Editing a nanobody against the C2 domain of cnrN

The target is the C2 tensin-type domain of the phosphatidylinositol 3,4,5-trisphosphate 3-phosphatase cnrN from Dictyostelium discoideum.

Target sequence: EFVLTFRSIELGPLTKDQANSLSFEIFEHAKEPILNFASSSNSIQIVPINNDNSESNNNNNNNNNNNNNNNNQQQQLYKIIILIQKKVQNDVLIRVYRGDTGKGKGKMKKQIFHLIFNIAFVNLDQCLFGMNEFDHFKSSKKYDPNLQMECRFQNN

Starting nanobody, numbered sequentially rather than by an antibody scheme: ELQLVESGGGLVQAGGSLTVSCAASGRPISDFAMAWSRQAPGKERELVAGIRKSGRTSYADTVKGRFTISRDNAKNTLYLQMNSLKPEDTAMYYCAAGGLIGDDPGQLKTYWGQGTQVTVSG

In silico complex, binder last:
């Protein structure tokens, strides 16, 4: 069985500017995306990340514990949640862009990275991808080193 | 373009071990998620094992604990180590890779090799 219901994408941690500017296309084996989420889409939710680390990092980094007025280090981080209800099969491509040029004018969007996976190998309860699995991520140094994408699927 | 050539199949006694290999050319396998599938005579093709770009692996229930998928990005080769072989493992084994040709999503493609025969006699 190679058909699953794609339930959601979560992506983070992101700065507020990053979270507000990202758009997403999802493809199967076709030139047109099966789903397109512009950055202003009602399907994109931007949620602040709670700091629930059981262990703090030791290098003076700021684990969402906004404790001072250090502009360069102390930002509230966010995640994007996209709720989906779409059957997918075989290979899935997710493209992530910065900027939103409206419908059909994808040339002016700047692709940040993409991710390809085959649904036959995903876990049904959680499928988590780290930055080392993102393709063509040229601007990766501008993003939190713990940036990850979580995809959720369901049988039927 | 990406080409996949399997080798290492053969006849083996039940309970034995065998490693099959998939040599890739044209593109680095590090660009792809990869998998082994198999097809026994008169049966549908089934996925056996997969490995993601990160190295994370998955296995069909029928082979868990007996088979190990691995790859060597420097040698551009995917492997399947098969232990404790059973007659029902007899099949043509195919290497597969999932990937995108260039930046055109209409070119999203699964690449397949020609297969290598594994026969387990008991």
């Amino acid at each position: 069985e190679f058909v699953l219901t794609f339930r959601s994408i979560e992506l983070g941690p992101l700065t507020k500017d990053q979270a507000n500017s990202l758009s997403f296309e999802i493809f199967e084996h076709a030139k047109e995306p099966i789903l397109n989420f512009a950055s202003s889409s009602n399907s994109i939710q931007i949620v602040p990340i709670n700091n629930d680390n059981s262990e703090s990092n030791n290098n003076n980094n700021n684990n969402n514990n906004n404790n001072n007025n250090n502009n360069n280090q102390q930002q509230q981080l966010y995640k994007i949640i996209i709720l989906i209800q779409k059957k997918v099969q075989n290979d899935v491509l997710i493209r992530v862009y910065r900027g939103d040029t409206g419908k059909g004018k994808g040339k002016m969007k700047k692709q940040i990275f993409h991710l390809i996976f085959n649904i036959a190998f995903v876990n049904l309860d959680q499928c988590l991808f780290g930055m080392n699995e993102f393709d063509h991520f040229k601007s990766s140094k501008k993003y939190d080193p713990n940036l990850q994408m979580e995809c959720r699927f369901q049988n039927n | 373009e990406l080409q996949l050539v399997e080798s290492g199949g053969g006849l083996v006694q039940a309970g034995g071990s065998l490693t099959v290999s998939c040599a890739a050319s044209g593109r680095p396998i590090s660009d792809f998620a990869m998998a082994w599938s198999r097809q026994a005579p008169g049966k549908e093709r089934e996925l056996v094992a997969g490995i993601r770009k990160s190295g994370r692996t998955s296995y069909a229930d029928t082979v868990k604990g007996r088979f190990t998928i691995s790859r060597d990005n420097a040698k551009n080769t995917l492997y399947l180590q098969m232990n404790s072989l059973k007659p029902e493992d007899t099949a043509m084994y195919y290497c597969a890779a999932g990937g995108l040709i260039g930046d055109d999503p209409g070119q999203l493609k699964t690449y397949w090799g020609q297969g290598t025969q594994v026969t387990v006699s008991g």

All structures and effects described here are computed predictions, not measurements.

The first design carries S58→I + P105→D + L108→V and is as poor a predicted binder as the start, which remains the baseline. The edits put a hydrophobic side chain in CDR2, and an acid and a shorter aliphatic residue in CDR3. Neither sequence docks reliably, so there are no contacts to compare.

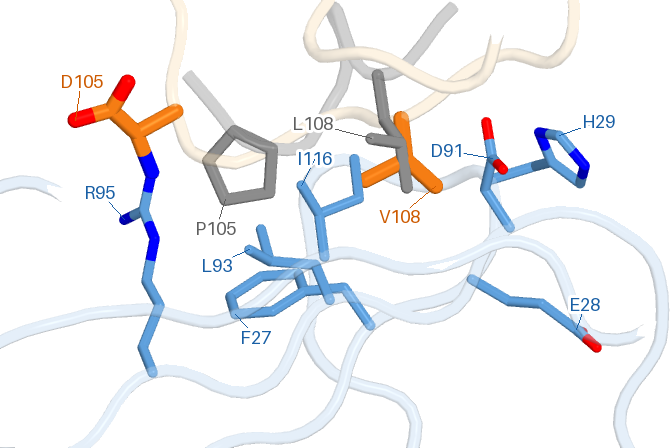
L108→V and P105→D near target H29, D91, R95 and I116, with old side chains gray, new ones orange and target residues blue. Here and below, any dashes link polar atoms that lie close in one sampled model; the text counts only contacts that most of the models share.

With P105→E alone, predicted affinity rises sharply, and this design becomes the baseline. The nanobody now takes a defined position, yet its E105 only grazes target R95, too little to explain the gain. Replacing the rigid proline may let CDR3 fit the surface, although aspartate here did not suffice alongside the first design's other edits.

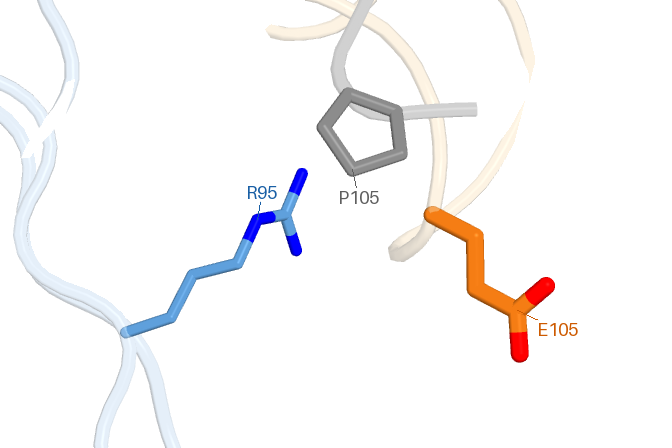
P105→E beside target R95, with the old binder superimposed on the new pose.

S54→T + L100→P + Q107→S leaves predicted binding about the same, and the baseline stands. In the baseline, binder S54 hydrogen-bonds to target E133, binder L100 rests on target L93, H114 and I116, and binder Q107 bonds to the target's H29 backbone while lying against A30 and K31. None of the replacements holds a steady contact. The nanobody docks differently, which may offset those losses.

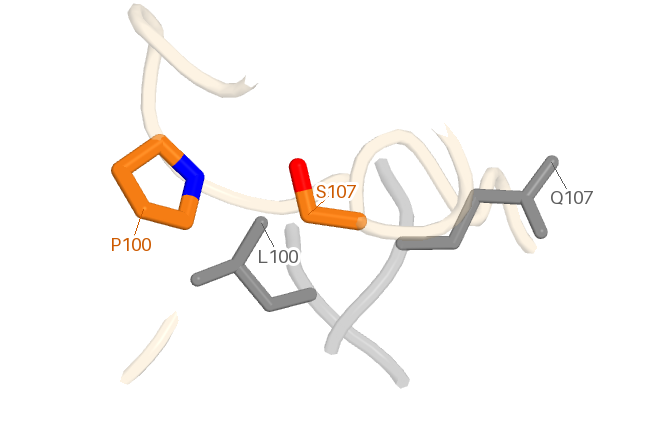
L100→P and Q107→S, with the old binder overlaid on the new pose and no target residue near enough to draw.

Predicted binding is far weaker with S58→I + E105→D + Q107→Y. Binder S58 had packed against target F121, and binder Q107 against the target's H29–K31 loop, but no reliable docking remains. Either bulkier residue, or the shorter acid at 105, could be responsible.

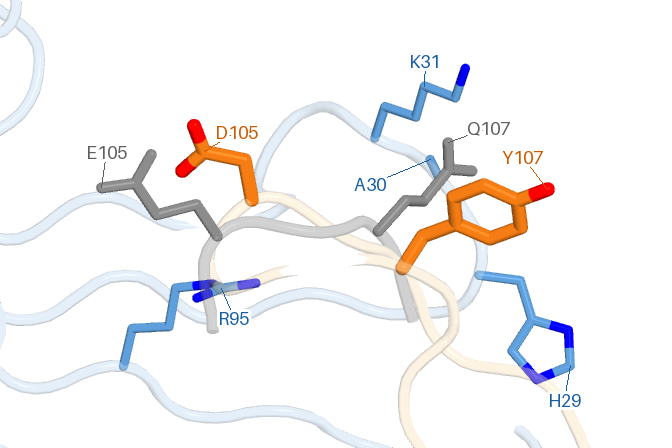
Q107→Y and E105→D with target H29, A30, K31 and R95.

S58→M + Y59→M + T110→L also gives a much poorer predicted binder. Both edited CDR2 residues lay by target F121, while T110 in CDR3 hydrogen-bonded to target H29 and D91. A leucine side chain cannot make those bonds, which is one possible reason that this design has no dependable placement.

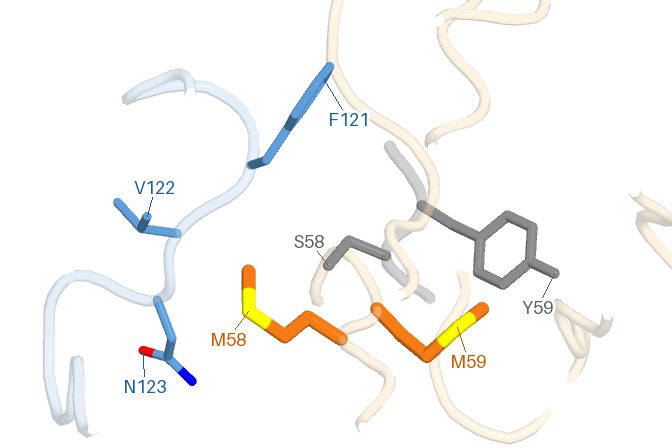
S58→M and Y59→M near target F121, V122 and N123.

With K53→R + Q107→S + L108→I, predicted affinity falls steeply. The baseline has a salt bridge from binder K53 to target D135, and binder L108 nestles among target H29, D91, V92, L93 and I116. The edits preserve charge and broad chemical character, yet docking becomes uncertain, suggesting that length or branching matters at one or more of these positions.

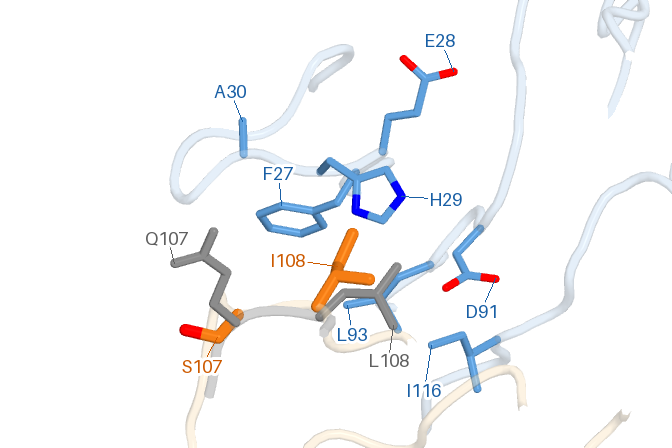
L108→I and Q107→S among target H29, A30, D91, L93 and I116.

R52→K + D104→L + G106→D makes little difference to predicted affinity and is not kept. Binder R52 had packed against target F129 and formed a salt bridge with target E133. Binder D104 and G106 had made backbone hydrogen bonds to target R95, with D104 also bonding to target H136. The replacements make glancing contacts at most, but the pose changes, so the old bonds may still matter to the baseline.

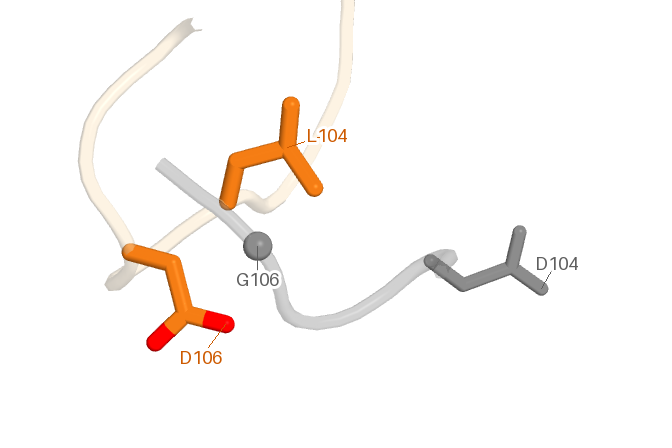
D104→L and G106→D, with the old binder laid over the new pose and no target residue within drawing range.

The single edit L100→W makes predicted binding much weaker. The leucine in CDR3 fitted against L93, H114 and I116 on the target's strands, whereas the tryptophan design finds no convincing position. The large indole ring probably does not fit the space that leucine occupies.

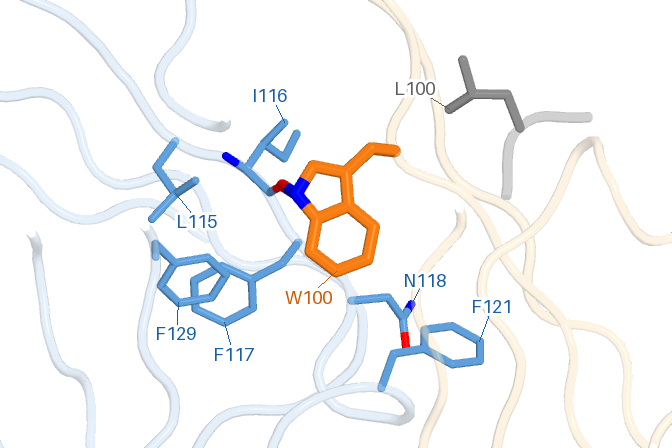
L100→W near target I116, F117, F121 and F129, with the old binder superimposed on the new pose.

Predicted affinity holds roughly level with K53→R + R56→S + L108→H, and the baseline is unchanged. The salt bridge to target D135 disappears, binder S56 has no lasting contact, and binder H108 merely brushes target D91 and I116. The nanobody sits in another pose, and these contacts do not explain why it fares as well.

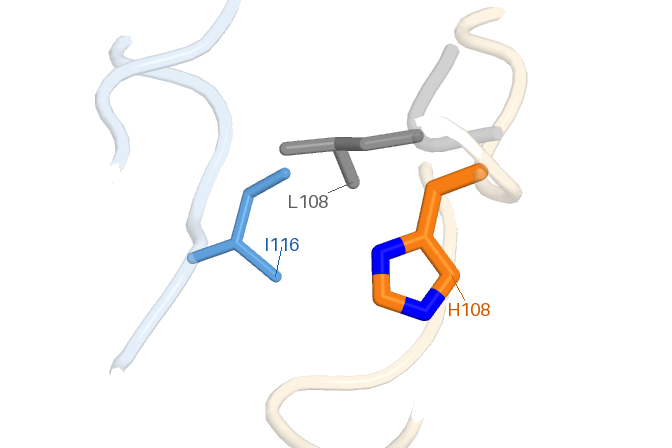
L108→H beside target I116, with the old binder overlaid on the new pose.

S58→T on its own yields a poorer predicted binder. Threonine meets target F121 just as serine did, but the binder's framework residue L47 loses its packing against target N118. The added methyl group may shift this edge of the interface unfavorably in the present baseline.

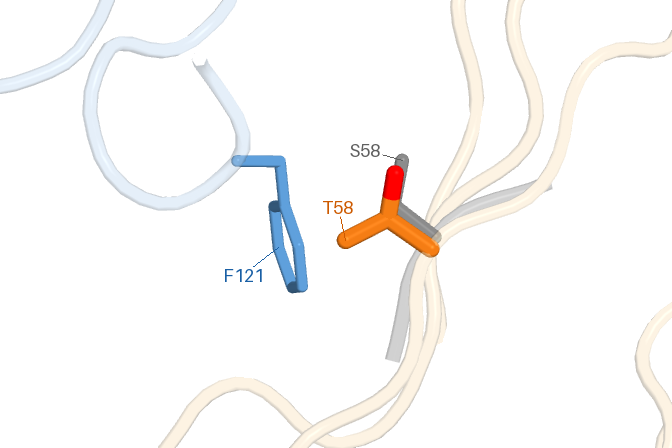
S58→T next to target F121.

Under L100→F + G106→Y + L108→P, predicted affinity falls. In an altered pose, binder F100 lies against target E133, away from the leucine's hydrophobic patch, and binder P108 has no steady partner. Binder Y106 gives up glycine's backbone bond to target R95, instead bonding to target D91 and packing against it and N118. These contacts apparently do not make up for the two leucines.

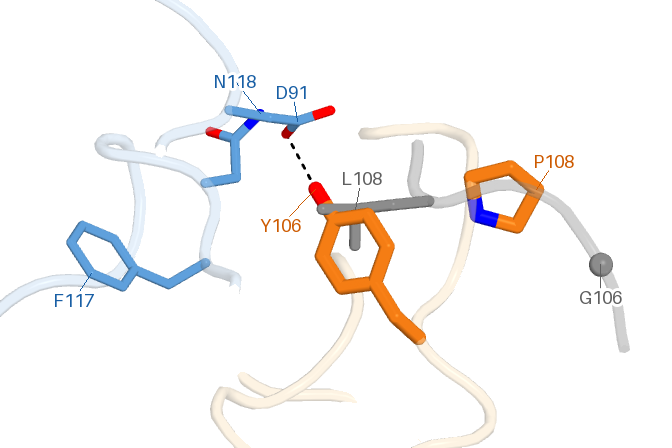
L108→P and G106→Y near target D91, F117 and N118, with the old binder laid over the new pose.

R52→H has no clear effect on predicted binding and is not carried forward. Histidine trades the salt bridge to target E133 and the contact with F129 for a hydrogen bond to the target's I116 backbone and packing against E133. Elsewhere, binder A35 and S58 gain contacts with target F121, while binder L108 and T110 lose theirs with target H29. The salt bridge thus seems replaceable.

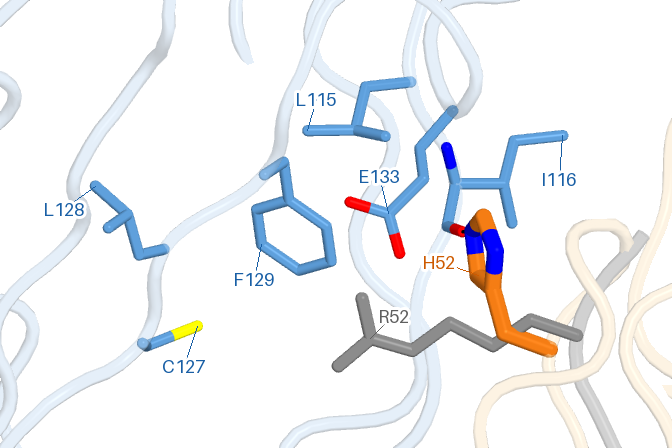
R52→H among target I116, L128, F129 and E133.

A33→I + G98→V + Q107→H produces a better predicted binder and becomes the baseline. Two small binder residues without steady contacts give way to side chains that reach the target: I33 in CDR1 meets target F117, and V98 in CDR3 meets target D91. Binder H107 keeps only the contact with target K31. Binder L108 gains a backbone hydrogen bond to target H29, while binder T110 loses its bonds to target H29 and D91. Filling unused space plausibly outweighs the losses, though no edit can be credited alone.

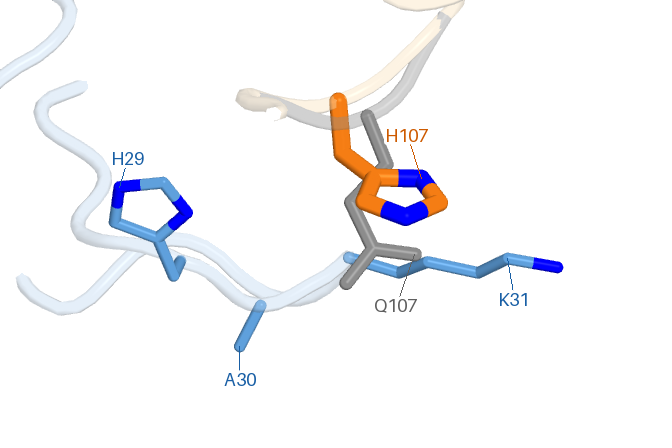
Q107→H beside target H29, A30 and K31.

With I33→M, predicted affinity is essentially unchanged, so isoleucine stays. The longer methionine reaches target N118 as well as F117, and binder R56 gains a salt bridge to target E133. However, binder R52 and L108 lose hydrogen bonds to target L128 and H29, respectively, and the changes appear to cancel.

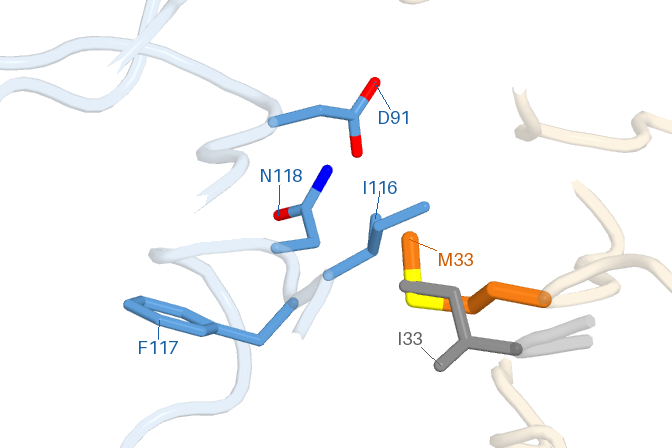
I33→M with target D91, I116, F117 and N118.

S54→T likewise leaves predicted binding about where it was and is not adopted. Serine in this baseline simply rests against target E133, whereas threonine also hydrogen-bonds to it and touches target N132. This CDR2 position appears to accept either small hydroxyl side chain, with no clear benefit from the extra contacts.

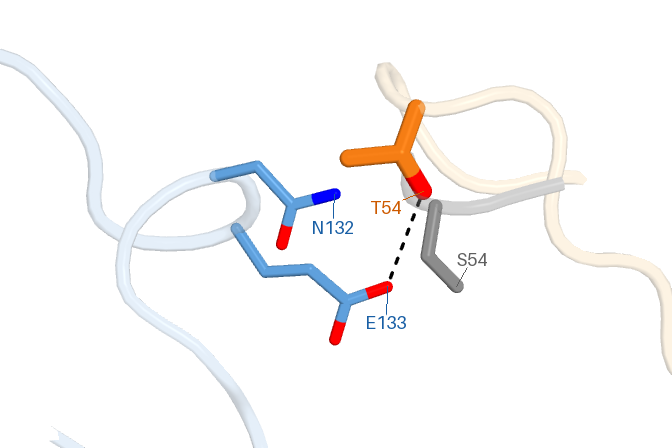
S54→T beside target N132 and E133.

Predicted binding is stronger with S58→T + V98→L + H107→I, and all three edits enter the baseline. Binder L98 extends to target I116 while staying against D91, and binder I107 covers target A30 as well as K31. Binder T58 remains on target F121, and binder L47 regains target N118. Broader aliphatic packing by CDR3 is a likely explanation, though the edits are not separated. S58→T alone was unfavorable earlier, so it either depends on context or is outweighed here.

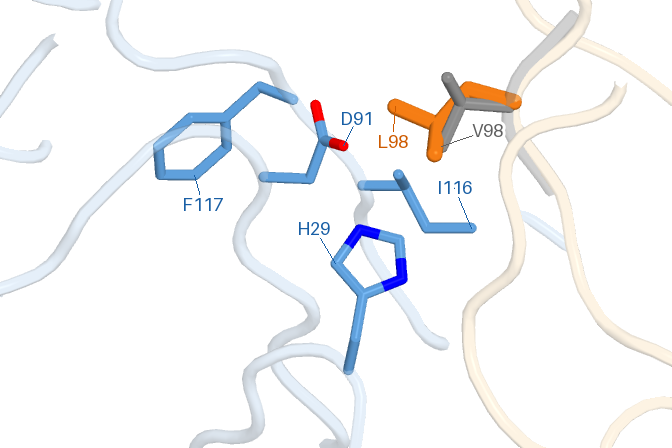
V98→L among target H29, D91, I116 and F117.

E105→Y gives a comparable predicted binder, and the baseline keeps glutamate. Where the acid only skimmed target R95, tyrosine lies against target Q111, which also gains a backbone hydrogen bond from binder D104. Binder R52 and L108 lose packing against target F129 and V92, respectively. Negative charge at 105 appears unnecessary, consistent with the earlier gain coming from the removal of proline.

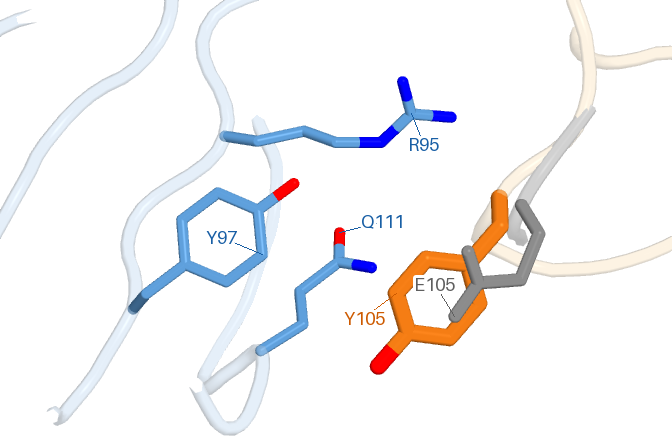
E105→Y near target R95, Y97 and Q111.

With T58→I + L98→V + K109→R, predicted affinity falls, and the edits are dropped. Binder I58 still meets target F121, but the shorter V98 no longer reaches target I116, and binder R109 loses lysine's faint contact with target H29. Binder L47 also leaves target N118, and binder L108 loses its backbone bond to H29. The result fits a preference for leucine at 98 without isolating it.

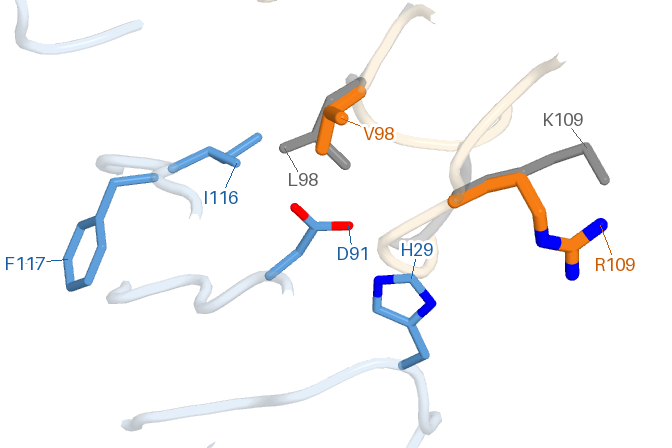
L98→V and K109→R near target H29, D91, I116 and F117.

The best design overall carries A33→I + S58→T + G98→L + P105→E + Q107→I. It is a far better predicted binder than the start, and its interface is modelled with moderate confidence.

Final sequence: ELQLVESGGGLVQAGGSLTVSCAASGRPISDFIMAWSRQAPGKERELVAGIRKSGRTTYADTVKGRFTISRDNAKNTLYLQMNSLKPEDTAMYYCAALGLIGDDEGILKTYWGQGTQVTVSG

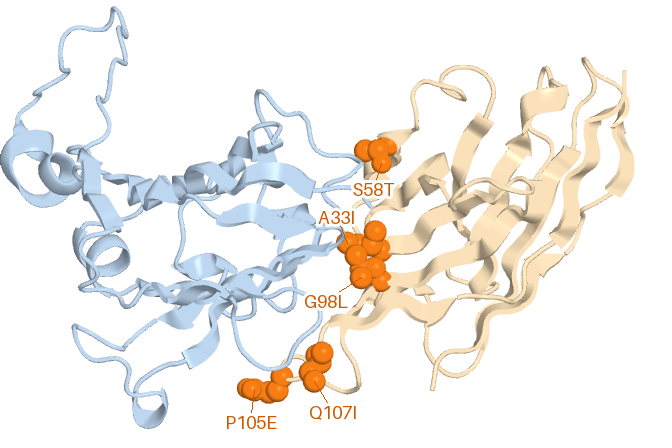
The whole final complex, with the target pale blue, the binder pale orange and side chains that differ from the start as orange spheres.

The predictions favor aliphatic packing on the target's strands, centered on I116 and extending to D91, V92, L93 and H114. Binder I33, L98, L100 and L108 all converge on target I116. Beside them, binder I107 covers target A30 and K31, and binder L47 and T58 meet target F121. Support for the new residues at 33, 98 and 107 comes from combined edits, and methionine serves about equally at 33.

Polar contacts surround this core. In CDR2, basic R52 and R56 pair with target E133, which also takes a hydrogen bond from binder S54, while binder K53 pairs with target D135. Histidine at 52 and threonine at 54 are tolerated. In CDR3, the backbones of D104 and G106 bond to target R95, D104 also bonds to target H136, and binder T110 bonds to target D91. Binder position 105 accepts glutamate or tyrosine and seems to matter mainly for loop shape.

The predictions argue most clearly against proline at binder position 105 and tryptophan at 100. More tentatively, they discourage aspartate at 105, larger hydrophobic residues at 58 and replacement of L108, all of which appear only in combinations that never raise predicted affinity.